# Reading a nanobody interface, one substitution at a time

The starting design is a 126-residue nanobody modelled against a DUF982 domain-containing protein from Mesorhizobium.

Target sequence: MDAEEFGSPIFVKRAPYIVQEIASLADAIDFLSDWPEDQRDLIHQTALQACYDAEDGHKPLSAAHHAFIDFARQVAILEDPISAMQWIAACKKRRA

Starting design: QVQLVESGGGLVQAGGSLRLSCAASGRTFNISITGWYRQAPGKQRELVAAINSGGRTWYGDFVKGRFTISRGNAKNTVYLQMNSLSVEDTAVYYCAALESYYDGGRRLYNPSSVYWGQGTQVTVSS

This is the structural model for those sequences.
């Protein structure tokens, strides 16, 4: 309940047909905390720390938003909702 | 199970305007993104506009500020206001809806599972 809501939700590709919405600090922390430990590098640590700093009030919410997007872009999971919708348009032709 | 019904299509002169409506019925509680796609003869279906449950909007590049997607007061109706129409906008316009679901408190989407309307014809004459 106490999650800070991002002004613009972030979408990440979790699997070939699964996209996850990251709409809050709580969502971002949950996602980063579930990231594989052997793949946690500096950009992961930076994103997680920015989220904690925003939760603690030491940094603005926008800093956590930006850091999460940078992480998602670096690990190649960042999705644009328009891109996800375009998958649907390109991928599915109904069989008659 | 969700049904989408488009309306508002028709014949219009170039430079004119049309307003399309998409009414959703059935189990609509989990619909998170509603959008408009179009398909012209001999072309692939392409995204026109989309709106999420929070009111955030997205547009295809060809729209260039001419179209506006919005949600009606009842929230089960989505509109596409189309201005400055040209012959190249002639197509069948489809409403599409994407459900979200929750897994462990996470909101997820399956982009391959989409509800489609039957389409409404828009014809722009020169």

All structures and outcomes here are computed predictions, and none is a measurement. Residues are numbered sequentially along each chain, not by an antibody scheme.

The binder's CDR3 loop lies along a target strand, where binder Arg107 and Tyr109 make backbone hydrogen bonds with target Glu21 and Val19. Beside them, binder Arg106 forms salt bridges with target Asp30 and Asp34. Binder Ile33, Tyr37, Leu47, Trp58 and Leu98 cover a largely hydrophobic helical stretch of the target, from Pro81 to Ala89.

Each mutant is made from the current lead and compared with it. At first, that is the starting design.

## 1. Tyr109→Arg

Q: Is Tyr109→Arg in CDR3 a good idea or a bad idea for binding?

A: A bad idea; predicted binding drops sharply. Besides pairing its backbone with the strand, the tyrosine rests against target Phe11 and Val19 and hydrogen-bonds to Glu21. With arginine, no reliable pose emerges. A flexible, charged side chain probably cannot replace the ring on this nonpolar patch.

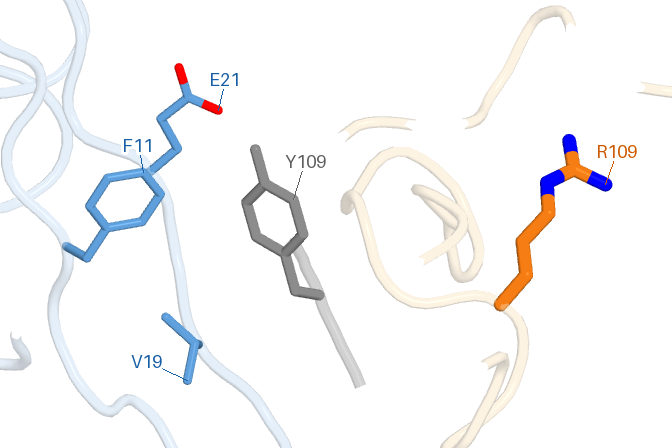
Tyr109→Arg laid onto the earlier design's pose, with the old side chain gray, the new one orange, and target Phe11, Val19 and Glu21 blue. Each close-up shows one of several predicted models, with close polar atoms joined by dashes; the text goes by what most predictions agree on, which may be fewer bonds.

## 2. Asn52→Trp

Q: Rate Asn52→Trp in CDR2: helps, hurts, or neutral?

A: Neutral, by prediction. The asparagine has no lasting partner, whereas tryptophan reaches target Pro81 and Ile82. However, binder Trp58 loses target Pro81, and binder Arg56 loses its hydrogen bond to target Ser8. The gains and losses may cancel.

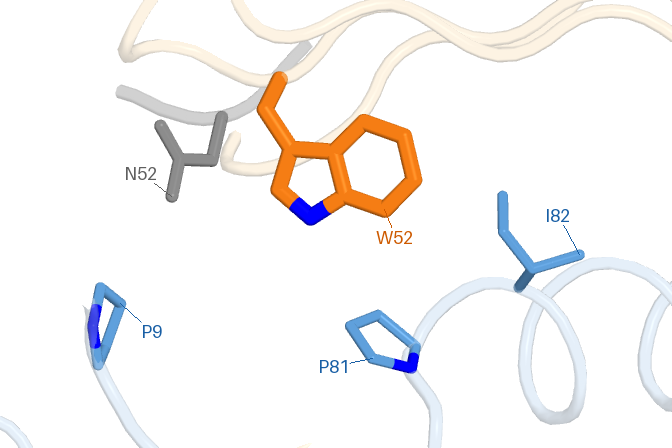
Asn52→Trp with target Pro9, Pro81 and Ile82.

## 3. Trp58→Phe

Q: Which direction does binding move with Trp58→Phe in CDR2?

A: Nowhere; predicted binding stays about flat. Phenylalanine covers target Pro81 and Ile82 as tryptophan does, so a single ring seems sufficient for this hydrophobic spot.

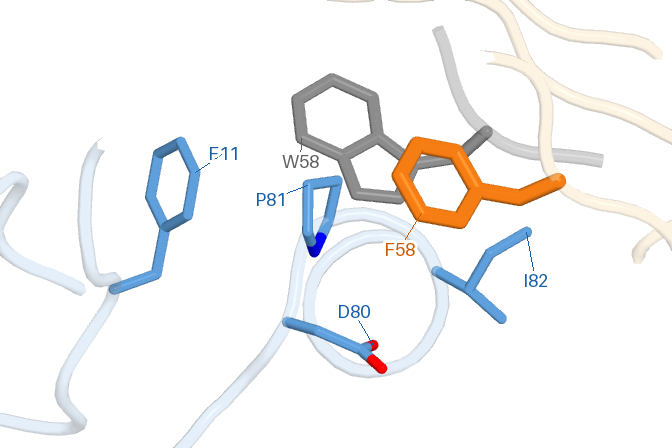
Trp58→Phe with target Phe11, Asp80, Pro81 and Ile82.

## 4. Trp58→Ile

Q: And Trp58→Ile: good idea or bad idea?

A: Neither, really. Modelled binding holds steady. Isoleucine keeps target Ile82 but gives up Pro81, and binder Arg56 again loses its bond to target Ser8. In this design, a nonpolar side chain without a ring appears to serve.

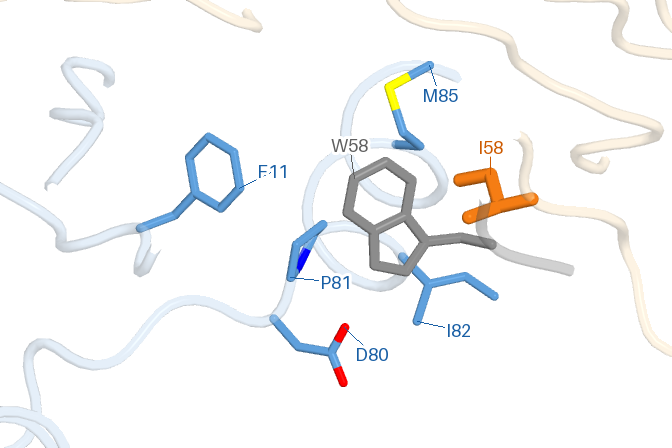
Trp58→Ile with target Phe11, Pro81, Ile82 and Met85.

## 5. Val114→Gln

Q: Does Val114→Gln in CDR3 help, hurt, or make no difference?

A: It makes little predicted difference. Valine sits against target Ile88, while the polar glutamine only grazes Ile88 and Ala89. The pose shifts: binder Arg56 trades target Ser8 for Gly7 and the backbone of Phe6, and binder Trp58 trades target Ile82 for Pro9. The new contacts may compensate for the old.

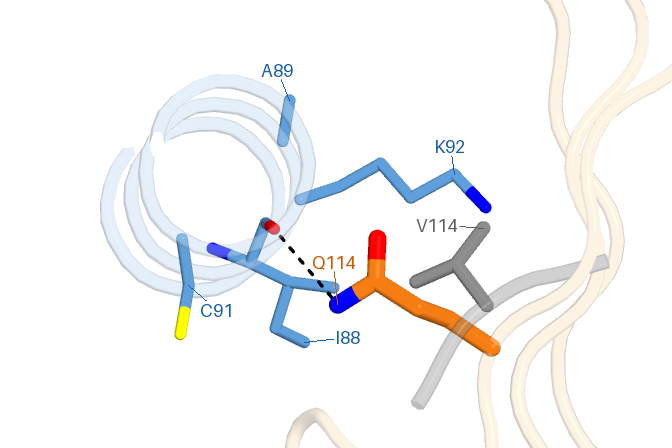
Val114→Gln with target Ile88, Ala89, Cys91 and Lys92.

## 6. Arg107→Tyr

Q: Which way does binding go with Arg107→Tyr in CDR3?

A: Steeply downward, in the prediction. Arginine holds target Glu21 through backbone pairing, packing and a salt bridge. The tyrosine mutant cannot be placed with confidence. Lost charge or added ring bulk could be responsible, and this mutant alone cannot separate them.

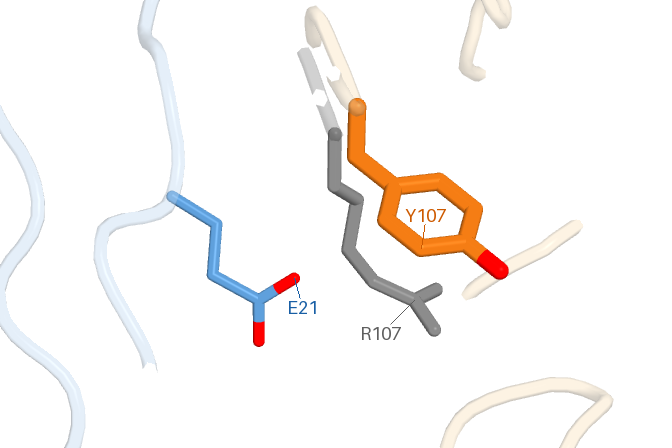
Arg107→Tyr with target Glu21.

## 7. Arg107→Trp

Q: Is Arg107→Trp a good idea or a bad one?

A: A bad one; computed binding falls a long way. Tryptophan removes the charge that pairs with target Glu21, and again no dependable pose is found. Large, rigid rings may be hard to fit where the two backbones meet.

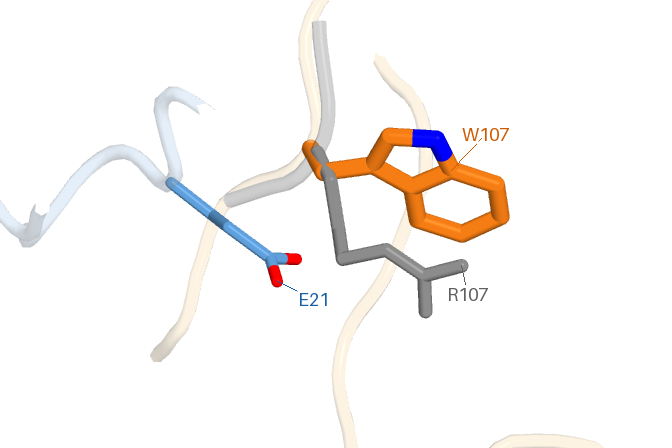
Arg107→Trp with target Glu21.

## 8. Tyr101→Phe

Q: Rate Tyr101→Phe in CDR3: helps, hurts, or neutral?

A: Neutral, as modelled. Tyrosine only brushes target Ile18, and phenylalanine makes no consistent contact. The missing hydroxyl apparently contributes little to the interface.

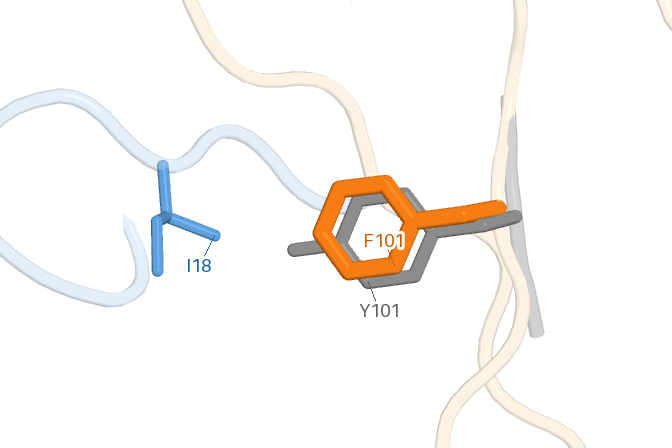
Tyr101→Phe with target Ile18.

## 9. Tyr59→Ile

Q: Where does Tyr59→Ile in CDR2 take binding?

A: Nowhere much; the prediction stays level. Tyrosine skims target Ile82, and isoleucine finds no regular partner. Binder Pro111 also loses target Ile88, without evident cost. Position 59 looks peripheral.

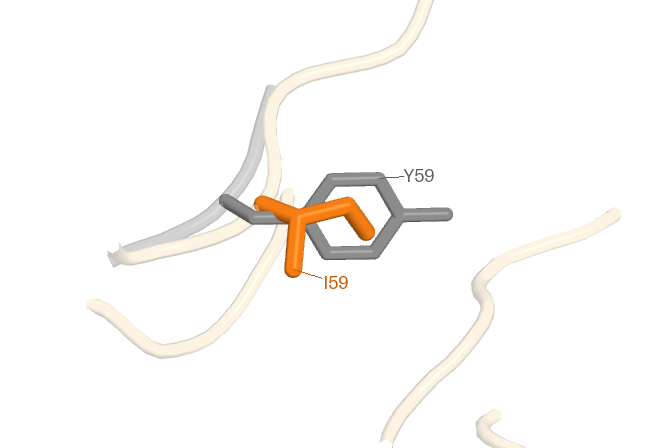
Tyr59→Ile, with the old binder laid onto the new pose and no target residue near enough to draw.

## 10. Tyr109→Lys

Q: Tyr109→Lys: good idea or bad idea for binding?

A: Bad idea; predicted binding is far weaker. The ring that lies on target Phe11 and Val19 is gone, and the binder has no convincing pose. Lysine, like arginine, could in principle pair with target Glu21, so both results suggest that the ring's packing matters more here than complementary charge.

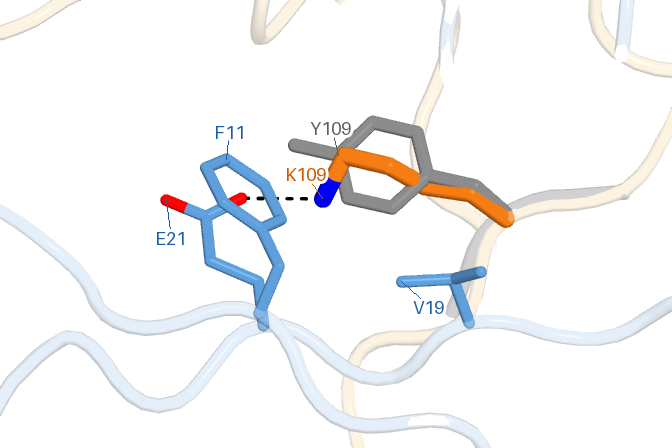
Tyr109→Lys with target Phe11, Val19 and Glu21.

## 11. Pro111→Leu

Q: Does Pro111→Leu in CDR3 help, hurt, or leave binding alone?

A: It helps predicted binding, and this mutant becomes the current lead. Proline touches target Tyr17, Trp87 and Ile88. Leucine nestles against target Tyr17, Val19 and Pro81 and adds a backbone hydrogen bond with Tyr17. Unlike proline, leucine has a backbone NH to donate, which plausibly extends the strand pairing.

Elsewhere, binder Ala50 and Asn110 pick up target Ile82 and Ile18, respectively, while binder Ile33 and Trp58 release target Met85 and Pro81.

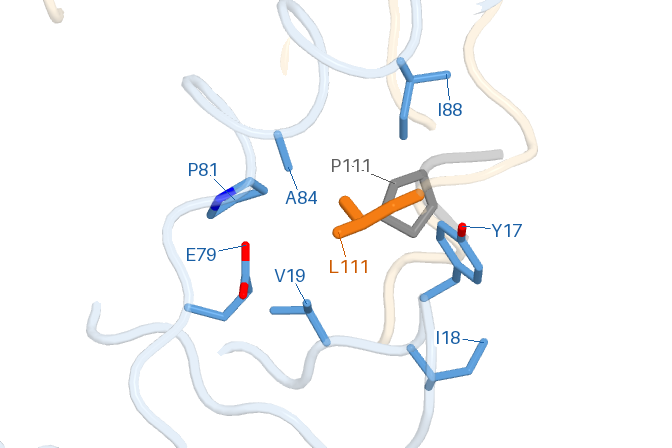
Pro111→Leu with target Tyr17, Ile18, Val19, Pro81, Ala84 and Ile88.

## 12. Asn110→Gln

Q: Which direction does binding move with Asn110→Gln in CDR3?

A: It is expected to stay flat. Asparagine leans on target Ile18, while the longer glutamine only skirts Tyr17 and Ile18. Binder Arg56 exchanges target Ser8 for Pro9 and the Gly7 backbone, and binder Trp58 gains target Phe11, with no clear net benefit.

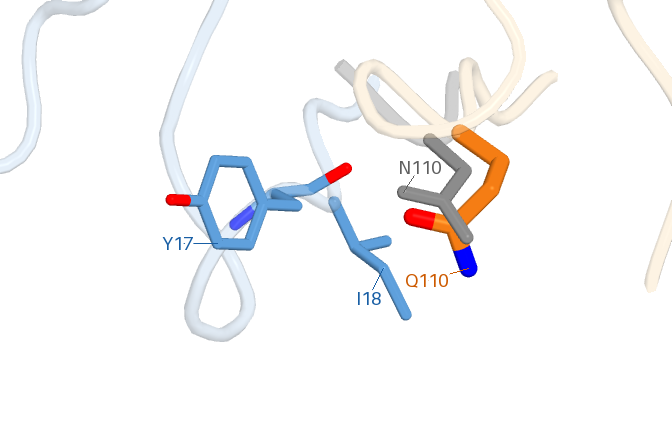
Asn110→Gln with target Tyr17 and Ile18.

## 13. Arg107→Lys

Q: Is Arg107→Lys a good idea or a bad idea?

A: Neither; predicted binding holds steady. In the current lead, arginine keeps its backbone bond and packing with target Glu21 but shows no salt bridge. Lysine, also long and flexible, keeps both and forms the bridge. The charge pair therefore seems to add little.

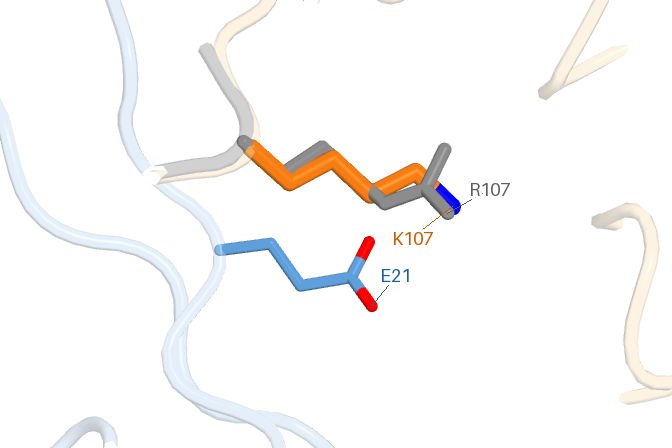
Arg107→Lys with target Glu21.

## 14. Arg107→Ile

Q: Rate Arg107→Ile: helps, hurts, or neutral?

A: It hurts predicted binding. Isoleucine retains the backbone bond and packing with target Glu21, but the pose moves. Binder Ile33 and Tyr37 gain contacts with target Met85, and binder Tyr109 with target Val19. Meanwhile, binder Ala50, Arg56 and Leu111 lose target Ile82, Ser8 and Pro81, respectively. A nonpolar side chain that branches next to the backbone may sit awkwardly beside the glutamate.

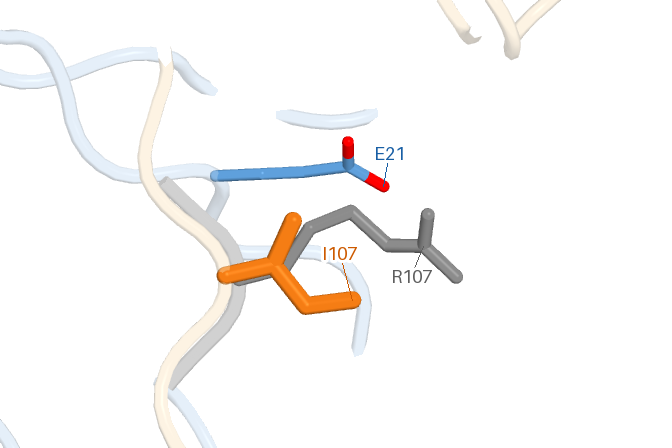
Arg107→Ile with target Glu21.

## 15. Arg56→Tyr

Q: Which way does binding go with Arg56→Tyr in CDR2?

A: Upward, by prediction, so Tyr56 joins Leu111 in the current lead. Arginine hydrogen-bonds to target Ser8, whereas tyrosine lies against Ser8 and Pro9. Binder Trp58 also gains target Pro9 and Phe11. Aromatic rings often pack well against proline, and this broader contact probably outweighs a new, potentially repulsive approach of binder Arg45 to target Lys93.

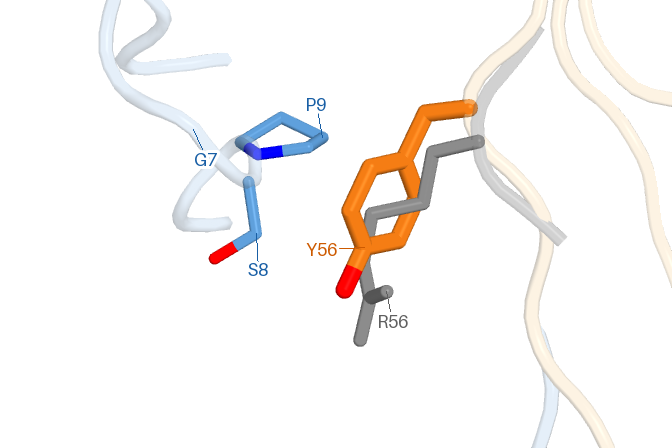
Arg56→Tyr with target Gly7, Ser8 and Pro9.

## 16. Asn110→Gln

Q: With binder Tyr56 in place, is Asn110→Gln a good idea or a bad one?

A: Neither, really. Computed binding is about the same. Packing against target Ile18 again gives way to glancing contact with Tyr17 and Ile18, and binder Ile33 loses target Phe11. The extra methylene offers no apparent advantage in either setting.

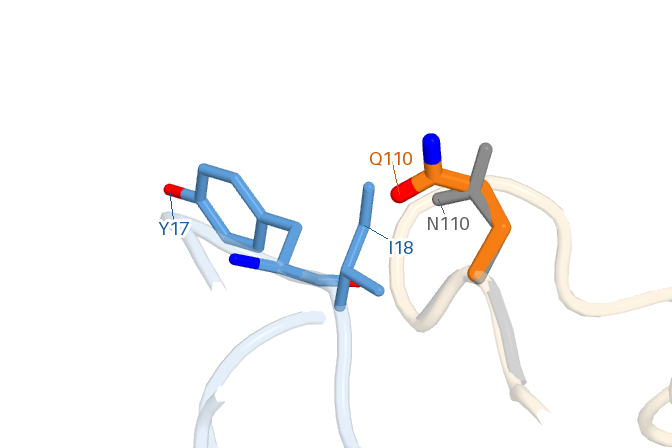
Asn110→Gln with target Tyr17 and Ile18.

## 17. Arg107→His

Q: Is Arg107→His helpful, harmful, or neutral?

A: Neutral, in the prediction. Arginine does form a salt bridge with target Glu21 in the current lead. Histidine loses it but keeps the backbone bond and packing. Binder Asn52 gains a hydrogen bond to target Glu21, while the backbone of binder Leu47 loses one to target Gln86.

Since a small polar ring is tolerated, lost charge alone is unlikely to explain the tyrosine and tryptophan results, although those mutants come from an earlier lead.

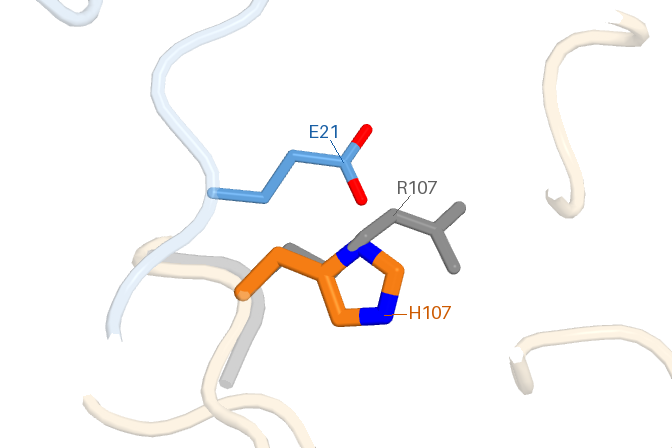
Arg107→His with target Glu21.

## 18. Val114→Ala

Q: Which direction does binding move with Val114→Ala in CDR3?

A: Upward, as modelled, and this mutant becomes the current lead. Valine at this stage rests on target Met85, while alanine only grazes target Ile88. The binder resettles: its Ile33 leaves target Phe11 and Ile82 for Met85. Its Tyr37 moves a hydrogen bond from the backbone of target Ile82 to that of Met85 and also meets Ile88.

Glutamine loosens this position's contact too, without a predicted gain, so small size may be what lets the neighbours settle against the helix. The two mutants come from different leads, however.

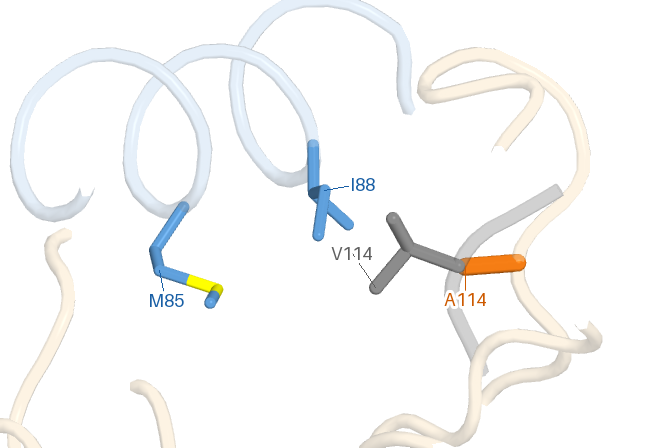
Val114→Ala with target Met85 and Ile88.

## The final design

The best design overall carries Arg56→Tyr, Pro111→Leu and Val114→Ala. It is predicted to bind far better than the start, and its interface is modelled with confidence.

Final sequence: QVQLVESGGGLVQAGGSLRLSCAASGRTFNISITGWYRQAPGKQRELVAAINSGGYTWYGDFVKGRFTISRGNAKNTVYLQMNSLSVEDTAVYYCAALESYYDGGRRLYNLSSAYWGQGTQVTVSS

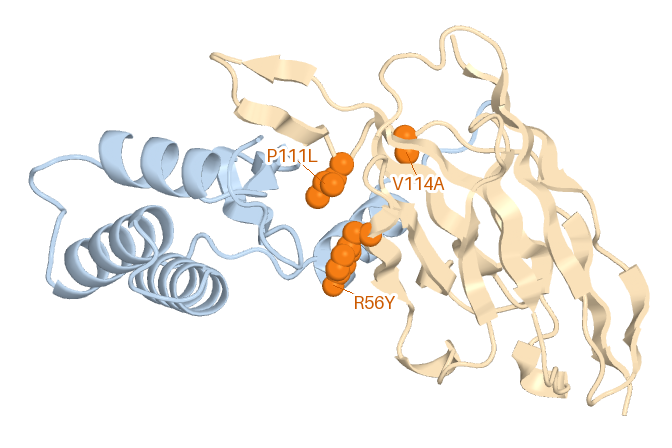
The whole final complex, with the target pale blue, the binder pale orange, and side chains that differ from the start as orange spheres.

## What this target wants

The predictions favor a CDR3 whose positions 107, 109 and 111 pair with the backbone of target Glu21, Val19 and Tyr17. They favor tyrosine over a positive charge at 109, and leucine over proline at 111. Position 107 accepts arginine, lysine or histidine, while tyrosine, tryptophan and isoleucine are best avoided.

Around the target's Pro9 loop and its helix, the predictions favor tyrosine at binder position 56, a hydrophobic side chain at 58, and a small alanine at 114. Binder Ile33, Tyr37, Leu47, Leu98 and Trp116 also cover the helix, and binder Arg106 pairs with target Asp30 and Asp34, though no mutant tests these positions. The substitutions tried at binder positions 52, 59, 101 and 110 change little. Overall, predicted binding benefits more from backbone pairing and well-fitted nonpolar surfaces than from added positive charge.